Scientist: The target is a putative gamma-glutamylcyclotransferase from Penicillium, or possibly one domain of it.

Target sequence: MTQSPTNTSYPNDPFQEEYYFFYGTLTHPPLLSRILANPHSPDLRPAHITGWPCMMWGDYPALIKSSPNDTITGLAYEVRSIRERERLVQHGTTAYRIEVCTIYFEDGTCTVGKTFVWDGDVDGLREGVFDLRDWLLQEKEFSVR

Starting minibinder: MDIEEKFRRALKRVERAARRLRRASKNGSSRRRIKRLRNIIKILLLQLRDILLLFFGYFYEEQ

Predicted starting complex, target first:
Amino acid sequence: MTQSPTNTSYPNDPFQEEYYFFYGTLTHPPLLSRILANPHSPDLRPAHITGWPCMMWGDYPALIKSSPNDTITGLAYEVRSIRERERLVQHGTTAYRIEVCTIYFEDGTCTVGKTFVWDGDVDGLREGVFDLRDWLLQEKEFSVR
Amino acid sequence: MDIEEKFRRALKRVERAARRLRRASKNGSSRRRIKRLRNIIKILLLQLRDILLLFFGYFYEEQ
């Protein structure tokens, strides 16, 4: 019988995995991989959330005040370590705050997770739809007069 | 446009916005205009940061 370390059943087990829902630049696996410091492509699951209308601030999408009729599609990632969570939080909270949401997957299951909601100036928000390919190729300038 | 050119344009956008903010502050512009310029700079810095991560990969891990 192989001996196990006496600490295999520590009562304070580590990090609980949790899903984060992405709907902007973090749906781009090379960017997400670098933010997570993970050389492998992240496992991103198609999903949607409800209750958060999405607008645009410049070239970035922005979930705003909760509204029960709104649906946005995106990708969900299961954060698997404290290190990954810290990196995501540090990246995402420059202009966004974290909010709890229900994430609905294509297989009909759902889970409670988190997403990034706009926490900046509301006066610059405009109607629009984020398109990752446009963001990656973009030549637009922010229009502030 | 490749990522290097995208970085140069993003950097120029931040520079222009910073100049506008400095001028607006010097000229006593309204609080609303100052706040708007600061928010523009925040999102331009986020865009620059995303491009740096895509272009240089390990910027946050240096040190």

Colleague: All structures and binding effects here are computed by a model, not measured.

Scientist: What happens with K6R in the binder's first helix and N39T in its second?

Colleague: The starting design has no reliable placement, so neither old residue has known contacts. The pair is predicted to strengthen binding greatly and becomes the baseline. Arg6 hydrogen-bonds to the backbone of target Trp135 and Leu136. Thr39 rests against target Trp57, Trp118, Gly120 and Asp121, bonding to the Asp121 backbone. Two separated anchors may settle the binder, though their shares are unknown.

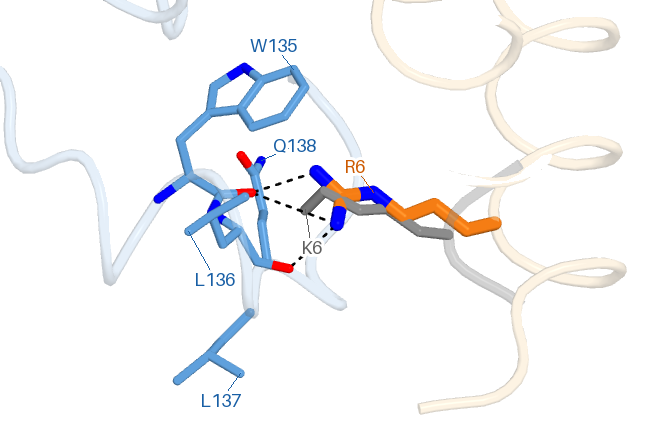
K6R near target Trp135 and Leu136, with the old side chain gray, the new one orange and target residues blue. In every panel, a dashed line is a polar contact in that particular model; the text follows the consensus of the predictions, so the two can differ.

Scientist: What about R6Y, K35Y, T39H and D50N?

Colleague: Besides changing both anchors, these replace Lys35, which touches target Asp121, and Asp50, which hydrogen-bonds to target Thr25, Tyr60 and His91. Computed binding goes down sharply, leaving no dependable pose. Disturbing several polar contacts together probably costs too much.

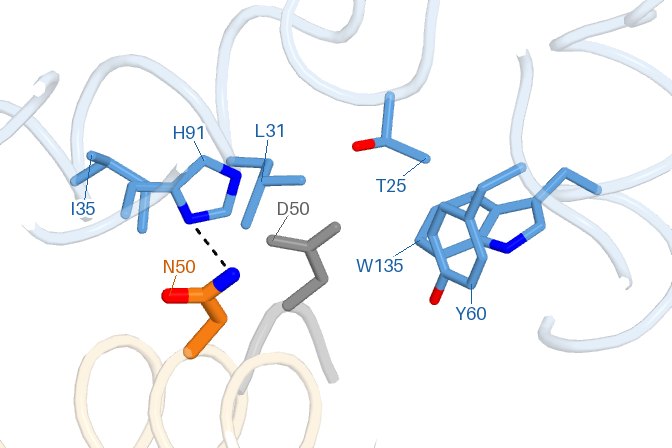
D50N among target Thr25, Tyr60 and His91.

Scientist: And R36V with I51V?

Colleague: Arg36 forms a salt bridge with target Asp121, despite lying near the target's positive Arg126. Ile51 only grazes target Trp135. The variant underperforms badly in silico and cannot be placed with confidence. Valine has no charge to pair with aspartate, so I suspect position 36.

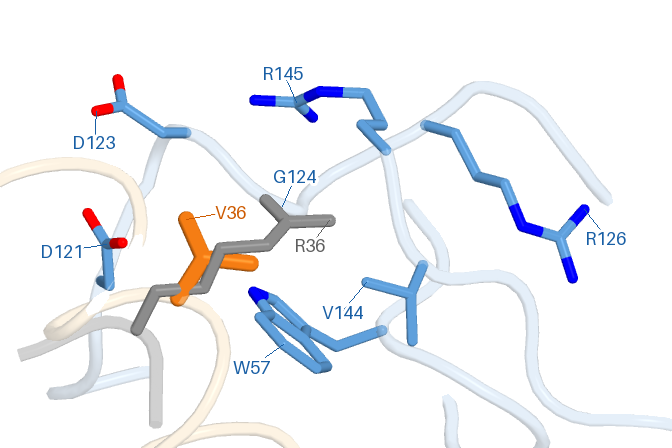
R36V near target Asp121 and Arg126.

Scientist: How do R32K and L46I fare?

Colleague: Arg32 pairs with target Asp123, and Leu46 lies against target Tyr60 and His91. The mutations are predicted to weaken binding. Lys32 keeps the salt bridge, but Ile46 loses His91, and the binder's Leu54 loses a backbone hydrogen bond to target Arg34. Isoleucine branches closer to the backbone, which may fit this spot less well.

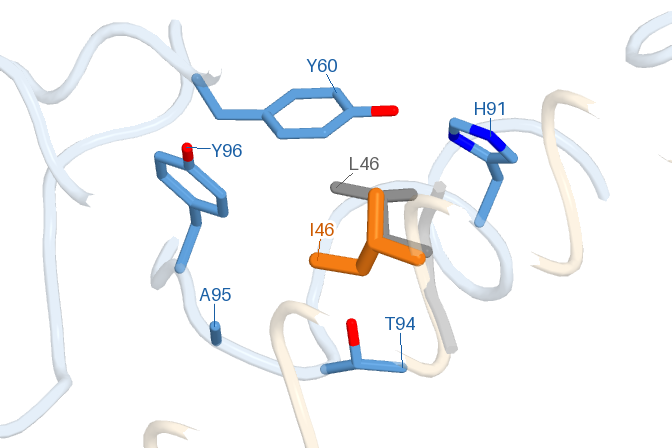
L46I beside target Tyr60 and His91.

Scientist: Take I43A, D50E, I51V and F55M together.

Colleague: Ile43 nestles among target Trp57, Tyr60, Ala95 and Trp118, Asp50 makes its three hydrogen bonds, and Ile51 and Phe55 merely brush the target. Computed binding goes down a long way. Glu50 preserves those bonds, but Ala43 reaches only Trp57, and positions 51 and 55 lose touch. Emptying the aromatic patch around position 43 is the likeliest cost.

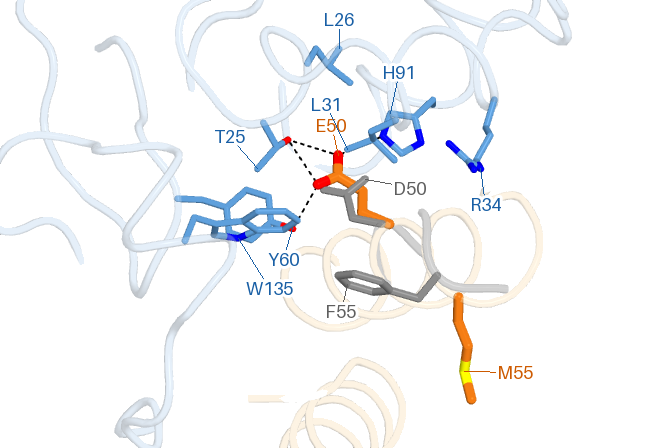
D50E and F55M, with target Thr25, Arg34, Tyr60 and His91.

Scientist: What do R16K and L53Y do?

Colleague: Arg16 has no lasting target contact. Leu53 sits against target Leu31 and Ile35, its backbone bonded to target Arg34. Computed binding is essentially unchanged, so the baseline stays. Lys16 remains free, while Tyr53 keeps the backbone bond and trades Leu31 for packing on Arg34, apparently an even exchange.

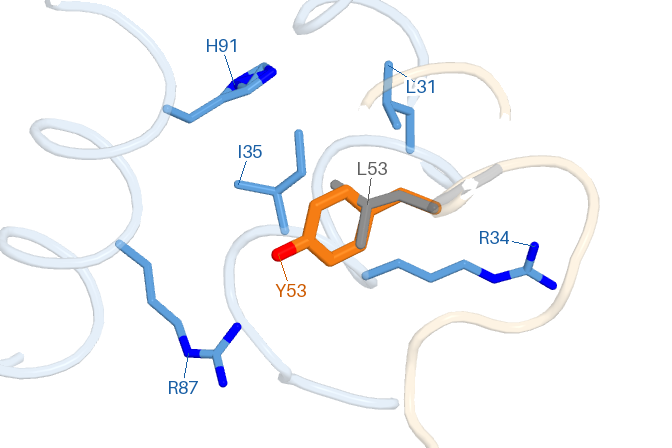
L53Y near target Leu31, Arg34 and Ile35.

Scientist: Suppose L53Y comes with R33E, I40M and D50H.

Colleague: Arg33 has no regular partner, Ile40 touches target Trp57, and Asp50 bonds to target Thr25, Tyr60 and His91. This variant is predicted to weaken binding severely, with no trustworthy pose. Since Tyr53 is tolerated in the previous variant, suspicion falls elsewhere, especially on exchanging a carboxylate that accepts several hydrogen bonds for histidine's ring.

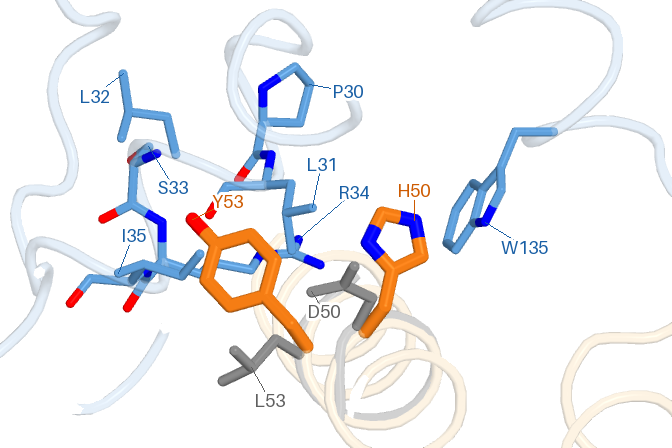
D50H and L53Y overlaid on the baseline's pose, near target Leu31, Arg34 and Trp135.

Scientist: What about L46A and Q47M?

Colleague: Leu46 contacts target Tyr60 and His91, while Gln47 hydrogen-bonds to target Asp59 and leans on Tyr60. In silico, the pair underperforms by a wide margin. Ala46 hardly reaches the target, Met47 touches Asp59 without bonding, and the binder's Asp50 loses its bond to target Thr25. Both packing and polar attachment seem to suffer.

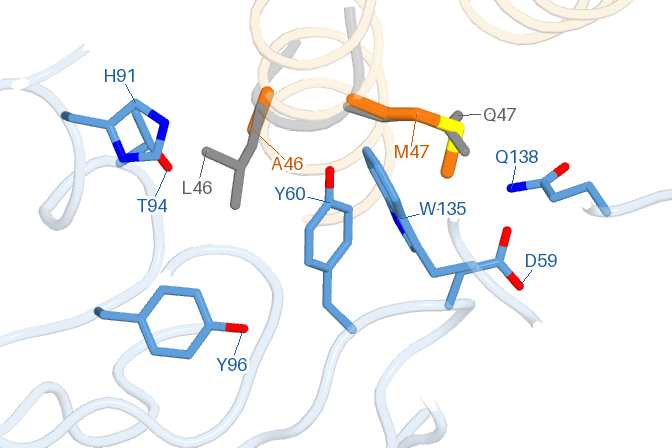
Q47M and L46A near target Asp59, Tyr60 and His91.

Scientist: And D50E paired with L53I?

Colleague: Asp50 has its three hydrogen bonds and touches target Leu31 and Trp135, while Leu53 contacts target Leu31 and Ile35. Computed binding goes up, making this the baseline. Glu50 retains those contacts and adds packing against target Thr25, Tyr60 and His91. Ile53 exchanges Ile35 for packing on target Arg34. The longer acid may fill its site better, though D50E also appears in an earlier losing variant and is never tested alone.

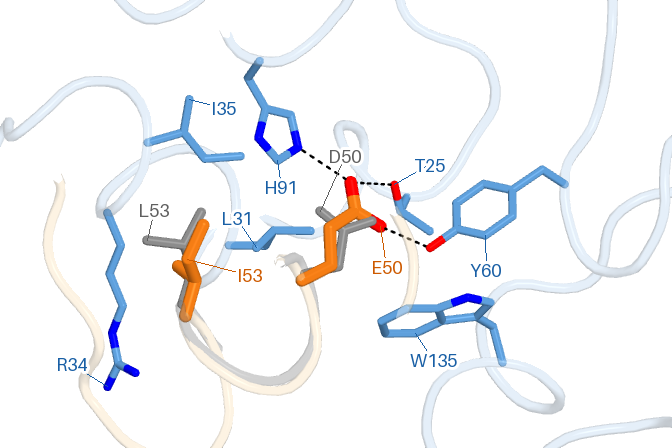
D50E and L53I among target Thr25, Leu31, Arg34, Tyr60 and His91.

Scientist: Where do D2T and R49E lead?

Colleague: Asp2, in the binder's opening loop, has no stable target contact, and Arg49 lies against target His91. The variant underperforms in silico. Thr2 stays free and Glu49 still touches His91. Small gains and losses occur elsewhere, but the contacts don't explain the drop.

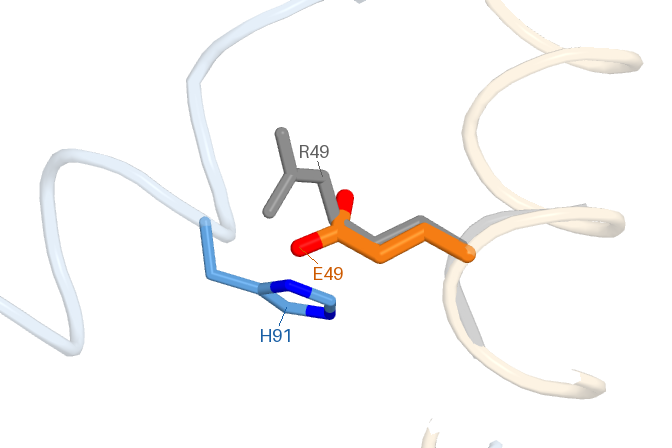
R49E beside target His91.

Scientist: Consider R20N, T39L, I40V and Q47N.

Colleague: Arg20 skims the target's tail, and Ile40 touches target Val144 there. Thr39 bonds to the backbone of target Asp121, and Gln47 to target Asp59. Computed binding goes down steeply. Asn20 loses contact, Val40 shifts to target Trp57, and the shorter Asn47 bonds to target Trp135 instead. Leu39 still packs but has no hydroxyl, and the Asp121 bond disappears. Losing those two original hydrogen bonds may matter most.

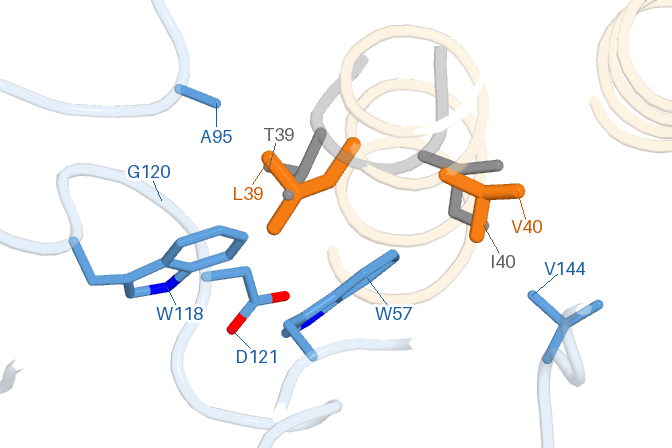
T39L and I40V near target Trp57, Trp118, Asp121 and Val144.

Scientist: How about R6Q and L46F?

Colleague: Arg6 holds the backbone of target Trp135 and Leu136, and Leu46 meets target Tyr60 and His91. These mutations are predicted to weaken binding substantially. Gln6 keeps only the Leu136 bond. Phe46 adds contacts with target Ala95 and Tyr96, yet the binder's Thr39 loses its bond to target Asp121. The bulky ring may nudge the helix away from its other partners.

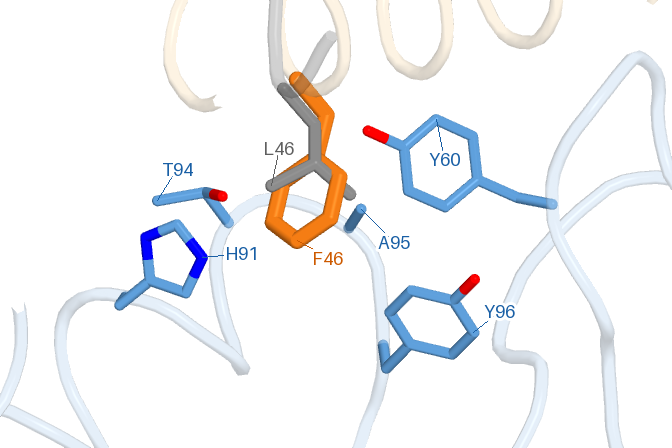
L46F among target Tyr60, His91, Ala95 and Tyr96.

Scientist: What comes of R6N with I53H?

Colleague: Arg6 makes those two backbone bonds, and Ile53 rests on target Leu31 and Arg34. The variant heavily underperforms in silico, and its placement becomes uncertain. Asparagine may be too short to stand in for arginine, and polar histidine may suit Leu31 poorly.

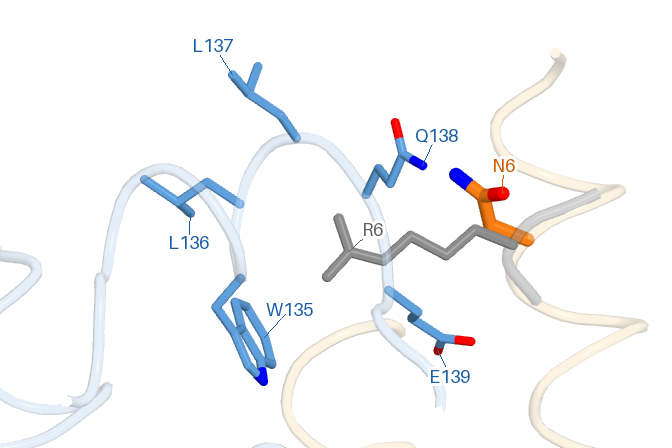
R6N overlaid on the baseline's pose, near target Trp135 and Leu136.

Scientist: What happens with K35R, I40D, I43M and R49L?

Colleague: Lys35 touches target Asp121, Ile40 target Val144, and Arg49 target His91. Ile43 occupies the patch around target Trp57, Tyr60 and Trp118. The set is predicted to strengthen binding and becomes the baseline. Arg35 forms a salt bridge with Asp121, Asp40 hydrogen-bonds to Trp57, and Leu49 keeps the His91 contact. Flexible Met43 extends to target Tyr96 as well. Added polar bonds and fuller packing could both help, but no mutation can be credited individually.

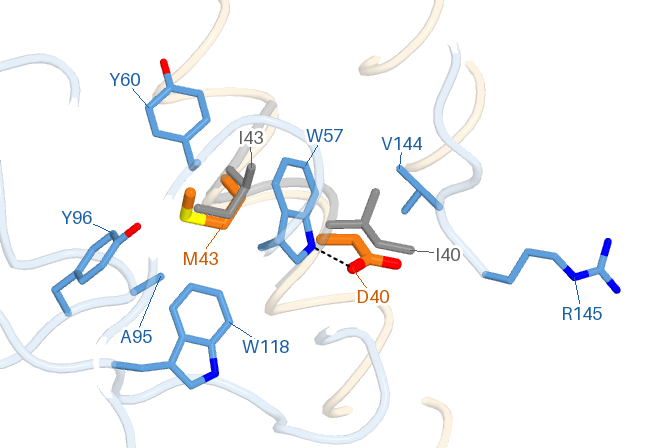
I43M and I40D among target Trp57, Tyr60, Tyr96, Trp118 and Val144.

Scientist: And D40E, L46M, L54F and E62K?

Colleague: Asp40 bonds to target Trp57, and Leu46 touches target Tyr60 and His91. Leu54 contacts target His28, Pro30, Leu31 and Trp135, while Glu62, in the binder's end loop, pairs with target Arg83 and Arg87. Computed binding goes down markedly. Glu40 loses the hydrogen bond, Met46 loses His91, Phe54 loses Leu31 and Trp135, and Lys62 loses both salt bridges. The damage may be cumulative.

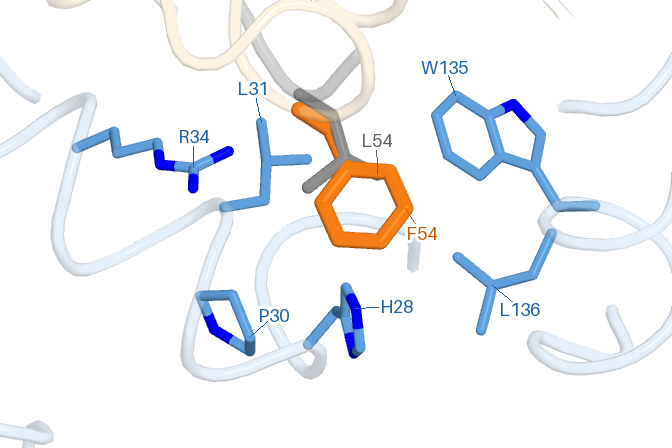
L54F near target His28, Pro30, Leu31 and Trp135.

Scientist: What do M43L and Q47L give?

Colleague: Met43 spans the aromatic patch, and Gln47 bonds to target Asp59. Together they are predicted to weaken binding. Leu43 no longer reaches target Ala95 or Tyr96. Leu47 packs against target Tyr60 and Trp135 and makes a backbone bond to Tyr60, but the Asp59 bond goes, as does the one between the binder's Thr39 and target Asp121. Leucine seems to lack the reach for one site and the polarity for the other.

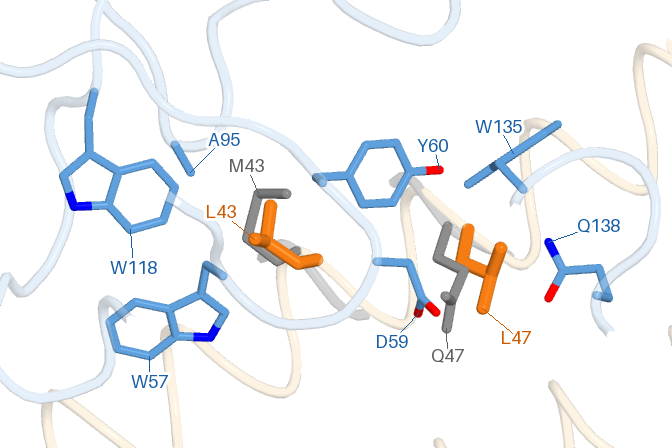
M43L and Q47L near target Trp57, Asp59, Tyr60 and Trp135.

Scientist: Consider R6K, L46I, E50R and E61L.

Colleague: Arg6 bonds to the target backbone, Leu46 contacts target Tyr60 and His91, and Glu50 bonds to both and to target Thr25. Glu61 just brushes target Arg87. Computed binding goes down drastically, and no convincing pose emerges. Arginine at 50 puts hydrogen-bond donors where an acceptor sits in the baseline, a plausible cause, though the other mutations may contribute.

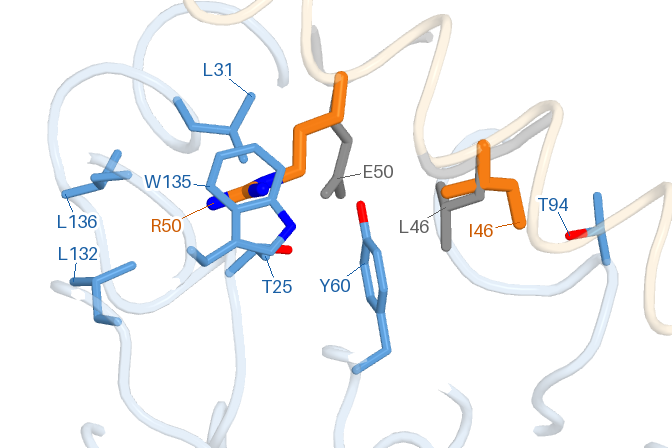
E50R and L46I overlaid on the baseline's pose, near target Thr25, Tyr60 and Trp135.

Scientist: How do R36S, L44M, E50Y and E62K fare?

Colleague: Arg36 touches target Asp121 and bonds to the backbone of target Arg145, and Leu44 rests on target Trp57. Glu50 makes its three hydrogen bonds and Glu62 its two salt bridges. The variant falls far behind in silico, without a reliable pose. Tyrosine probably cannot reproduce the carboxylate's network, and serine lacks arginine's reach.

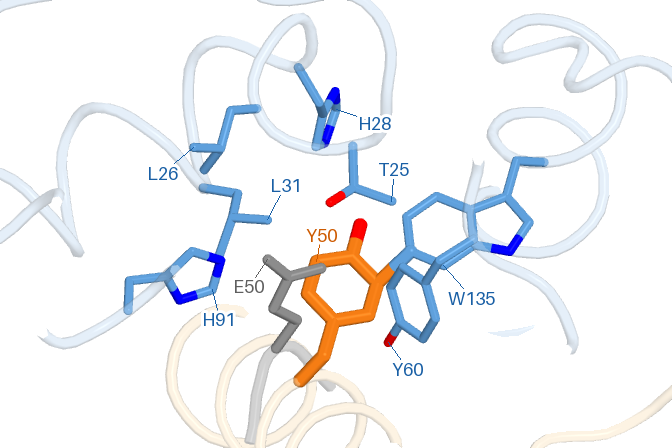
E50Y among target Thr25, Tyr60, His91 and Trp135.

Scientist: What about R9K and E62N?

Colleague: Arg9 forms a salt bridge with target Glu139, and Glu62 with target Arg83 and Arg87. Computed binding holds about level, and the baseline is kept. Neither new residue maintains a target contact, suggesting these bridges add little, perhaps because water competes for the charges.

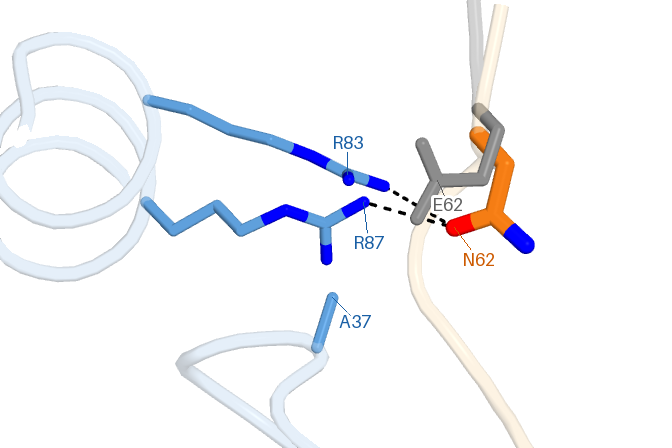
E62N near target Arg83 and Arg87.

Scientist: Which design is best overall?

Colleague: The one carrying K6R, K35R, N39T, I40D, I43M, R49L, D50E and L53I. It has a confidently modelled interface and far outperforms the start in silico.

Final sequence: MDIEERFRRALKRVERAARRLRRASKNGSSRRRIRRLRTDIKMLLLQLLEILILFFGYFYEEQ

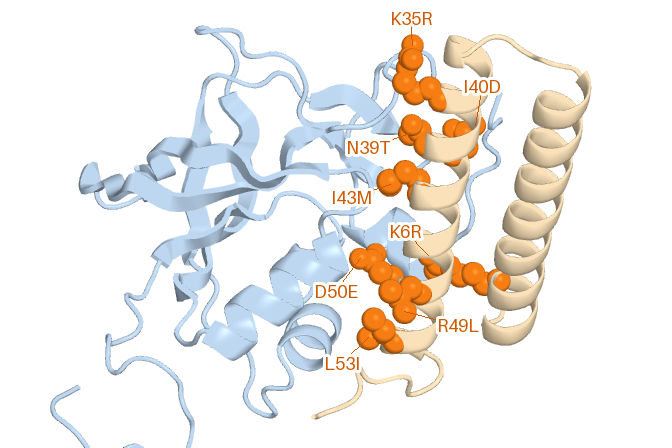
The final complex, with the target pale blue, the binder pale orange and side chains that differ from the start as orange spheres.

Scientist: So what does this target want from a binder?

Colleague: The predictions favor a second helix that mixes nonpolar packing with well-placed polar groups. At binder position 50 they favor an acid, glutamate in the best design, bonding to target Thr25, Tyr60 and His91. Position 43 suits a long nonpolar side chain such as methionine against the target's aromatic patch. Leucine at 46 and 54 and isoleucine at 53 extend the packing.

The favored polar partners are Thr39 and arginines at 35 and 36 for target Asp121, Asp40 for target Trp57, and Gln47 for target Asp59. From the first helix, Arg6 holds the backbone of target Trp135 and Leu136. The salt bridges at binder positions 9 and 62 look dispensable.

The predictions argue against removing the acid at 50, shrinking 43, reshaping Leu46, or replacing Arg6, Arg36, Thr39 or Gln47. Every variant changes several residues, so each of these preferences is an inference.